# Antibody swaps against a winged helix-turn-helix regulator

The target is a winged helix-turn-helix transcriptional regulator from the Terrabacteria group.

Target sequence: MRVSPDFHEAVELIGKRWTGAIVWALSERSHYFAELTHVVPGLSDRLLSRRLRELESEGVVERNVHAGTPPRVSYALTEKGRALRPAIRELRAWAQRWNGTHS

Starting antibody Fv, with heavy and light chains each numbered sequentially: VH: EVQLVESGGGLVQPGGSLRLSCAASGYTTSGGYMHWVRQAPGKGLEWVARVSRSTGITSYNQKFKGRFTLSVDNSKNTAYLQMNSLRAEDTAVYYCARLMIGWWGQGTLVTVSS VL: DIQMTQSPSSLSASVGDRVTITCRSSQSVDGDPGFNDLHWYQQKPGKAPKLLIYTVDTLKSGVPSRFSGSGSGTDFTLTISSLQPEDFATYFCSQEYLNFYTFGQGTKVEIK

A model of the two together, with the target as the first chain:
């Protein structure tokens, strides 16, 4: 019995540190890069950028540059990225049920 | 995976114009940037321009001094590069690409010669 | 404007050799996180370029681990730890700033 290569690759992408949190934040709306630095506490600008470029290279997010002073960069889920929403929602529900948090 | 197909290349005289097309197909035709990159025979890569498929906003390599204009037609999943006032130095293979995803077309040859 | 200079312009090597290509940018990549990145591309004759490494040192999916990237500031290196027959190609670095791209002139790796 062997793990499906497609499933393995999906888990390896989503399972990278901070990636799930980033996809979750973007599932609600597009964000400027600067906004994302506040959504995931403890995530450095360099690591945030690396995760976003990885997701971009896999076609999960799209990047947009906005002219201005200063210029800004925003990220949004692509159609491929939005298709991950149900999986992320179930993972959140599982985590809430089994890992528990004080709110 | 997206297929990108360039067309519209050919032979044109100096001062002439051509319009290149980049047709995208596949299930991932959402927004992001479409880039044009060219390569003169035996030479390196040169970035030409980009267009956001979601906003239509364009940016250009300043080298071209407004001779090139990008546009999109999202109803046809196609980006266009209008090239005017062509010069011999514009002879190159022109690629359209989603650079960060790593999707490139096969290229279309533009030859500017008398 | 950003200018990228690669060294060497060409090199000859044998299968199994360690190959090192350098890239120098006129503008540091260290500033402006999220806006400023360094990439490497491979191109074989008659083919479109292939993204090899992005953000200095991250391998694109499907790229063999014999390829690696390193560097900071203005100086960057692509290394092929044990050259294979399919690695004979031209290699380009590129700096991306706010989704504007500047390519180096290329380095041709030829069979010795």

All structures and binding effects here are computer predictions, not measurements.

## Round 1: light P33A and F35L

Would this variant be a stronger or a weaker candidate than the starting design, the first baseline?

Prediction: Far weaker, it seems. In the first and third light-chain positions of the P33–G34–F35 stretch, the side chains rest against target D45 and V73. Both swaps shrink these contacts' side chains, and alanine loosens the loop, which may explain why no reliable pose emerges.

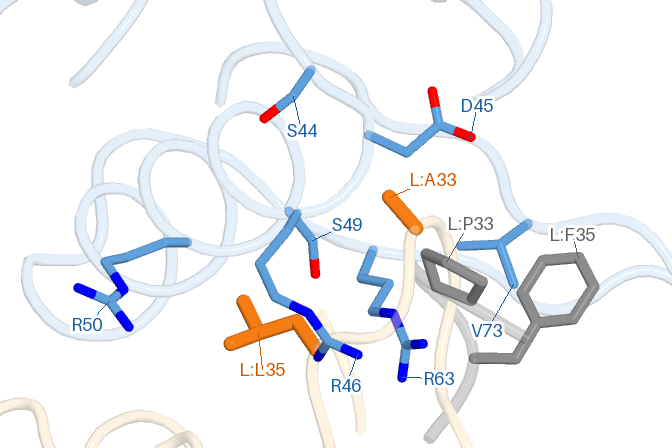
Light P33A and F35L on the baseline pose near target D45 and V73, with old side chains gray, new ones orange and target residues blue. Throughout, dashed lines are the polar contacts of just the one model drawn; some don't hold up in repeat predictions, and the text doesn't count them.

## Round 2: heavy T28Q, light D30E and D37E

Would this variant bind less well than the baseline?

Prediction: Yes, far less well. Heavy T28 and light D30 have no steady contacts, but light D37 forms a salt bridge with target R53. The variant's placement is uncertain; glutamate keeps the charge but may be too long.

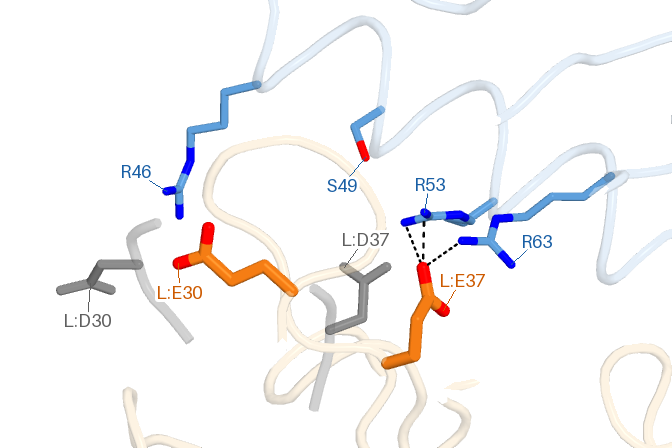
Light D37E and D30E with target R53 and R63.

## Round 3: heavy S52T, light V29W and P33V

Would these swaps raise or lower binding?

Prediction: Lower it sharply, most likely. Heavy S52 hydrogen-bonds to target N64, light P33 touches target D45, and light V29 makes no lasting contact. The variant finds no convincing fit, perhaps because bulk or branching distorts the loops.

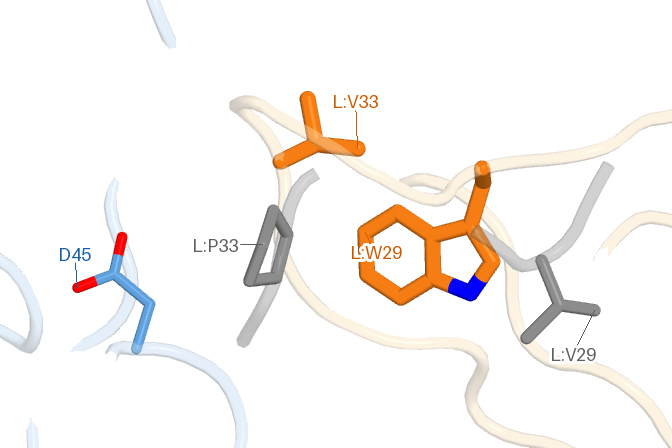
Light P33V and V29W on the baseline pose beside target D45.

## Round 4: heavy L99H and M100L

Would this pair make a stronger or a weaker candidate?

Prediction: Weaker, it seems. In CDR-H3, M100 lies against target R53, E56 and S57, while L99 has no steady partner. Without a trustworthy pose for the variant, the cause is unclear.

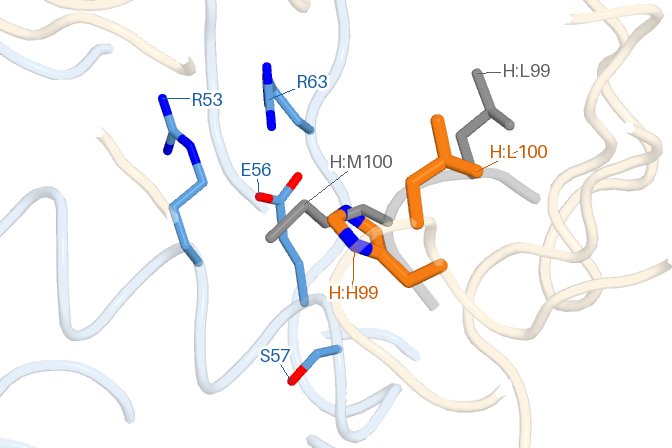
Heavy M100L and L99H near target R53, E56 and S57.

## Round 5: heavy M100L, light T58I

Would this variant bind less well than the baseline?

Prediction: No, about as well, so the baseline stays. Heavy L100 loses target R53 but keeps E56 and S57, adding a backbone hydrogen bond to S57. Light I58 presses on target R50 and E54, which threonine only grazed. This hints that heavy L99H caused round 4's drop, unless light T58I compensates here.

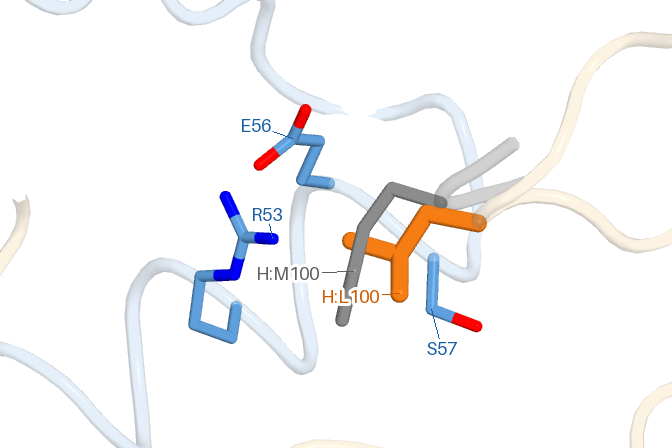
Heavy M100L beside target R53, E56 and S57.

## Round 6: light D37L and K60L

Would the two leucines raise or lower binding?

Prediction: Lower it greatly, most likely. Leucine side chains can make neither light D37's salt bridge to target R53 nor light K60's hydrogen bond to the target S57 backbone. Those losses plausibly leave the pose unsettled.

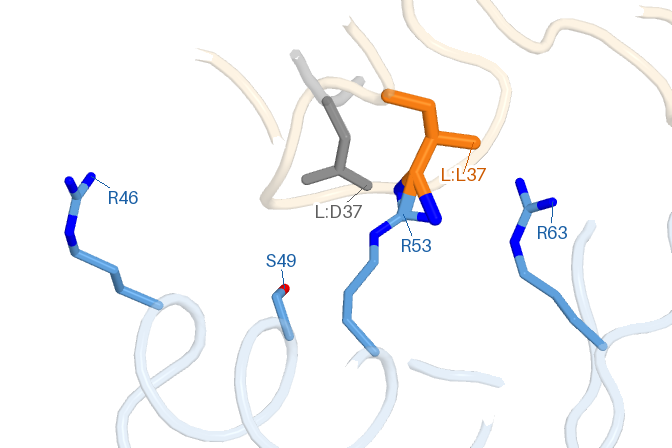
Light D37L with target R46, S49, R53 and R63.

## Round 7: heavy S30F and I101V, light Y101D

Would this variant be stronger or weaker?

Prediction: Much weaker, it seems. Heavy S30 grazes target E62, heavy I101 covers target G59, and light Y101 has no regular contact. No dependable pose results, and these modest contacts do not explain why.

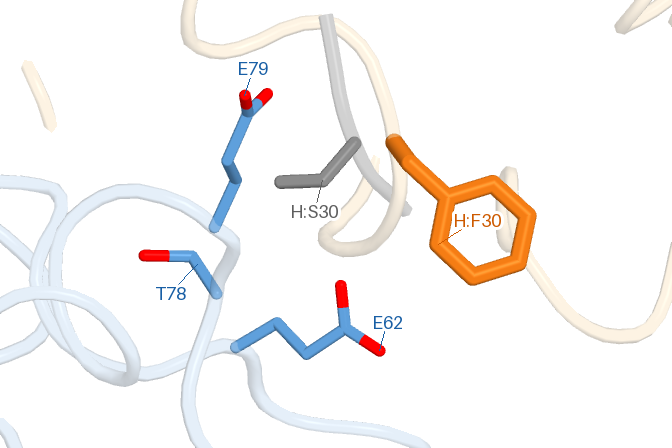
Heavy S30F on the baseline pose near target E62, T78 and E79.

## Round 8: heavy G102S, light G31D and F35L

Would this variant bind less well than the baseline?

Prediction: No, far better, and it becomes the baseline. The pose shifts, and light residue 35 trades target V73 for S49 and R50. Light D31 brushes target R63 and V73, where glycine had no steady contact, perhaps adding attraction to the arginine. Heavy residue 102 still has no partner. Light F35L also appeared in round 1, so context seems to matter, and no single swap earns the credit.

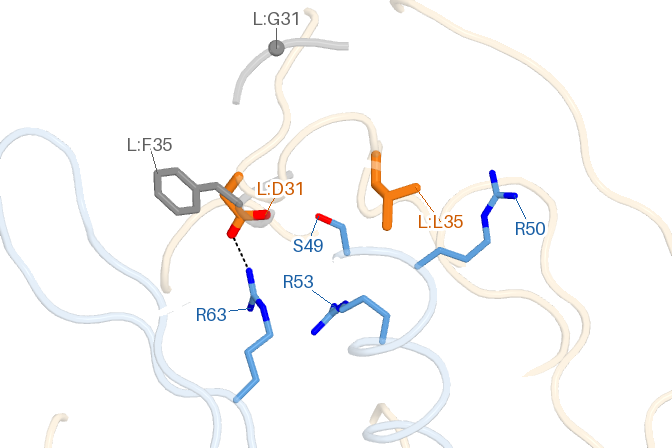
Light F35L and G31D near target S49, R50 and R63, with the old binder laid onto the new pose.

## Round 9: heavy G31N, light T58G and E96I

Would these swaps raise or lower binding?

Prediction: Lower it steeply, most likely. Heavy G31 and light T58 only skim the target, but light E96 forms salt bridges with target R53 and R63. Removing that charge is the likeliest reason the variant cannot be placed reliably.

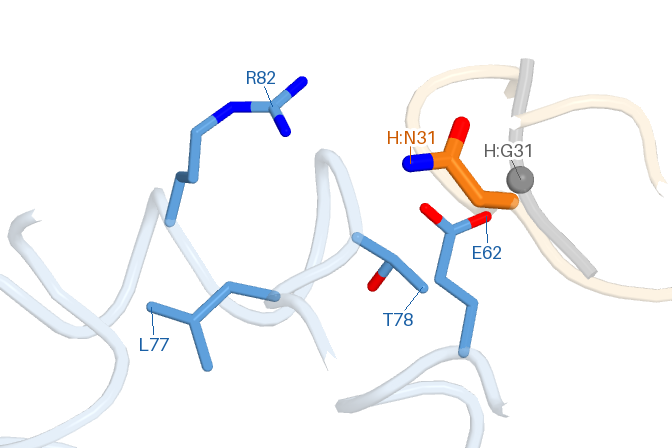
Heavy G31N on the baseline pose near target E62, T78 and R82.

## Round 10: heavy G32H and Y33V, light L98G

Would this variant be stronger or weaker?

Prediction: Neither; it seems equivalent, and the baseline stays. Heavy H32 keeps the backbone bond to target E62 and reaches T78. Heavy V33 touches target E62, giving up tyrosine's hold on N64 and V65, while light G98 loses target P71. Heavy S52 and S54 release target N64, but new bonds from heavy R50 to N64 and light N99 to the target V65 backbone may compensate.

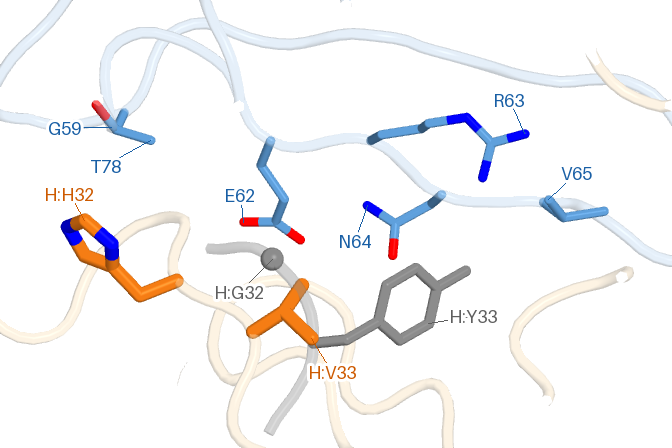
Heavy Y33V and G32H with target E62, N64, V65 and T78.

## Round 11: heavy T55D and I101L, light N99L

Would this variant bind less well than the baseline?

Prediction: Yes, less well. The pose moves, and heavy residues 55 and 101 leave target N64 and S57, respectively. Light L99 adds target R63 to its V65 contact, and heavy R98 pairs with target E62. These gains apparently fail to offset the losses, which include both heavy S52 and S54 bonds to target N64.

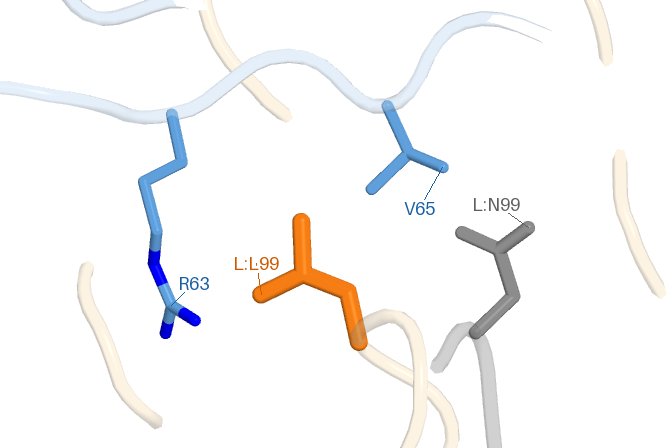
Light N99L beside target R63 and V65.

## Round 12: heavy G31I and M100Q, light E96Q

Would these swaps raise or lower binding?

Prediction: Lower it greatly, most likely, with no credible pose. Heavy G31 hardly touches the target, but glutamine makes heavy M100's packing site more polar and cannot form light E96's salt bridges. As in round 9, the missing charge is a suspect.

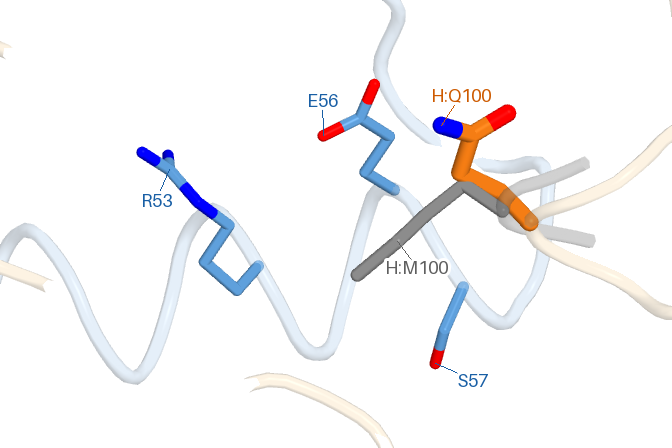
Heavy M100Q beside target R53, E56 and S57.

## Round 13: heavy Y27W, G31D and Y33L

Would this variant be stronger or weaker?

Prediction: Far weaker, it seems. Heavy W27 stays out of contact, while heavy D31 gains target T78, a bond to the E79 backbone and a salt bridge with R82. Heavy L33 trades target N64 and V65 for E62, and heavy S54 releases N64. Round 10 tolerates similar losses, so contacts only partly explain the drop.

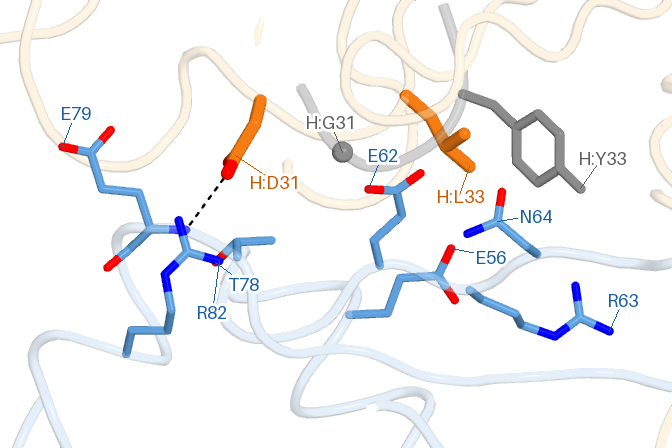
Heavy G31D and Y33L with target E62, N64, T78 and R82.

## Round 14: heavy Y27L, light G34Q

Would this pair bind less well than the baseline?

Prediction: No, better, and it becomes the baseline. Light Q34 takes over target F33 from light P33, and its backbone bond moves from target R46 to R63. Light L35 exchanges target S49 for V73. Glutamine's reach to the aromatic ring may help, though heavy Y27L, without steady contact before or after, could contribute indirectly.

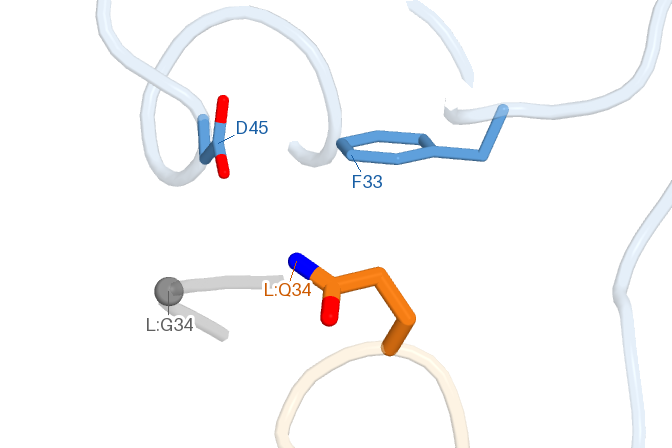
Light G34Q near target F33 and D45, with the old binder laid onto the new pose.

## Round 15: heavy Y33L, light Y54G

Would replacing these tyrosines raise or lower binding?

Prediction: Lower it sharply, most likely. Light Y54, a framework residue, covers target R53, E54 and S57 and hydrogen-bonds to S57; glycine does none of this. The pose shifts, heavy residue 33 moves from target N64 and V65 to E56 and S57, and several heavy-chain bonds to target E62 and N64 disappear. The rings probably help position the antibody.

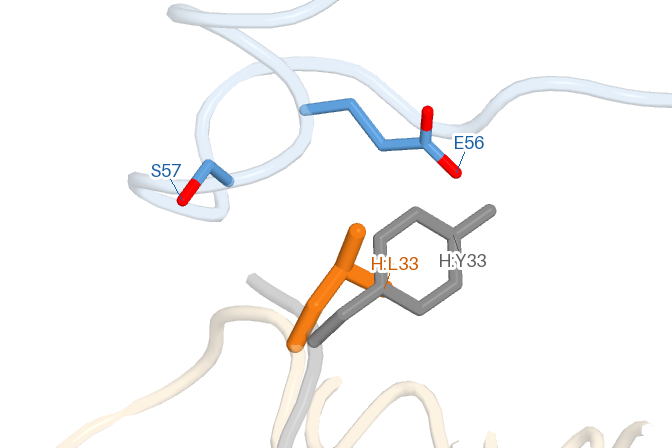
Heavy Y33L near target E56 and S57, with the old binder laid onto the new pose.

## Round 16: heavy Y33W, light Y54F and K60I

Would this variant be stronger or weaker?

Prediction: Much weaker, it seems, and its placement is doubtful. The swaps remove the groups bonding heavy Y33 to target V65, and light Y54 and K60 to target S57. Aromatic bulk alone appears insufficient.

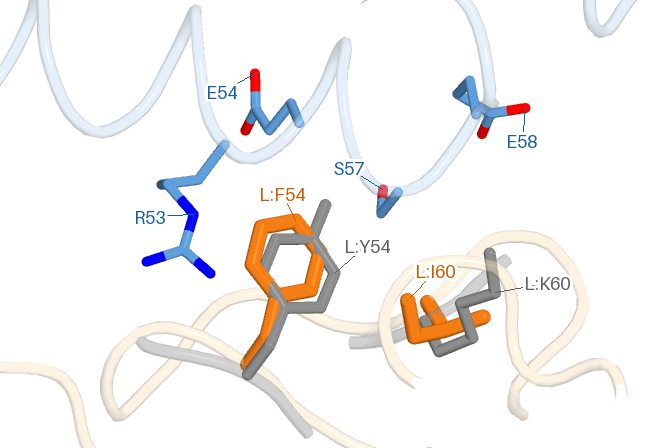
Light Y54F and K60I with target R53, E54, S57 and E58.

## Round 17: heavy G32L and I101L

Would this pair bind less well than the baseline?

Prediction: Yes, far less well. Heavy L32 touches target T78 but loses the backbone bond to E62, and heavy residue 101 slides from target G59 to E58. Heavy Y33 lets go of target N64 and V65. Since histidine is tolerated at heavy 32 in round 10, size alone is an unlikely explanation.

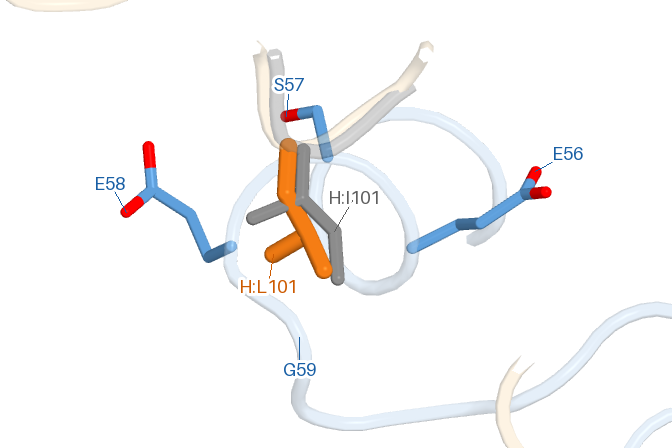
Heavy I101L with target S57, E58 and G59.

## Round 18: heavy S52Y and M100W, light N99V

Would these swaps raise or lower binding?

Prediction: Lower it greatly, most likely. Large rings replace heavy S52 at target N64 and heavy M100 against the target helix, while light N99's contact with target V65 falls to a branched side chain. Crowding may be why no clear pose forms.

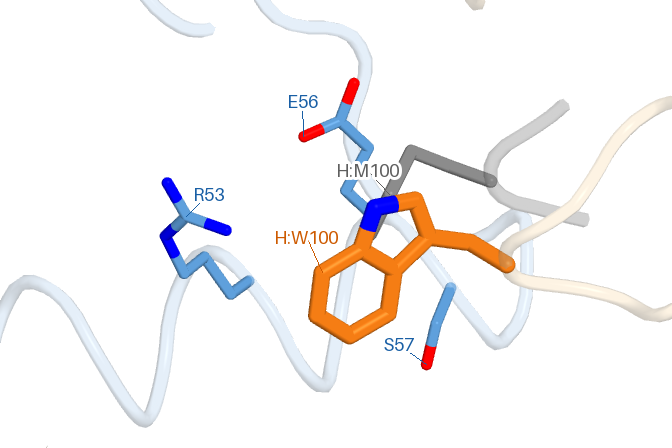
Heavy M100W beside target R53, E56 and S57.

## What does this target want from a binder?

The best design comes from round 14 and is predicted to bind far better than the start. It carries heavy Y27L and G102S with light G31D, G34Q and F35L.

Final sequence: VH: EVQLVESGGGLVQPGGSLRLSCAASGLTTSGGYMHWVRQAPGKGLEWVARVSRSTGITSYNQKFKGRFTLSVDNSKNTAYLQMNSLRAEDTAVYYCARLMISWWGQGTLVTVSS VL: DIQMTQSPSSLSASVGDRVTITCRSSQSVDDDPQLNDLHWYQQKPGKAPKLLIYTVDTLKSGVPSRFSGSGSGTDFTLTISSLQPEDFATYFCSQEYLNFYTFGQGTKVEIK

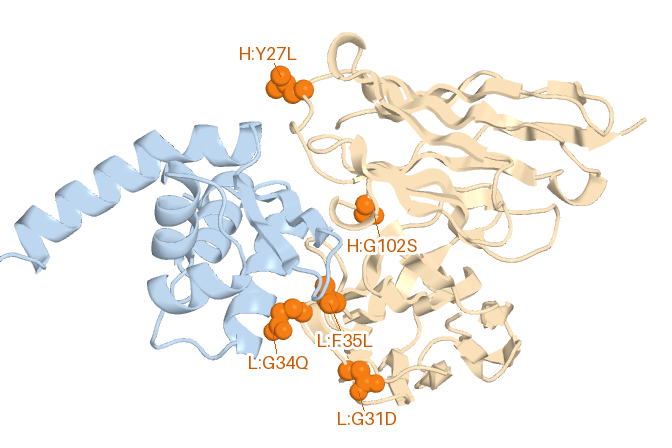
The final complex, target pale blue and binder pale orange, with changed side chains as orange spheres.

The predictions favor acids facing the target's arginines: light D37 at R53, light D57 at R50, and light E96 at R53 and R63. Along the helix bearing those first two arginines, they favor light Y54 and K60 bonding to target S57, with methionine, or possibly leucine, at heavy 100 and isoleucine at heavy 101.

On the target's E62–V65 strand, they favor hydrogen bonds from the heavy G32 backbone, heavy Y33 and the small heavy S52 and S54. CDR-L1 offers room for gains, with light Q34 against target F33 and light L35 against target P71 and V73.

Because the swaps come in groups, individual lessons remain inferences. The predictions argue against neutralizing light D37 or E96, removing the hydrogen-bonding groups of light Y54 and K60, putting large rings at heavy 52 and 100, or giving up established contacts for new ones at the edge.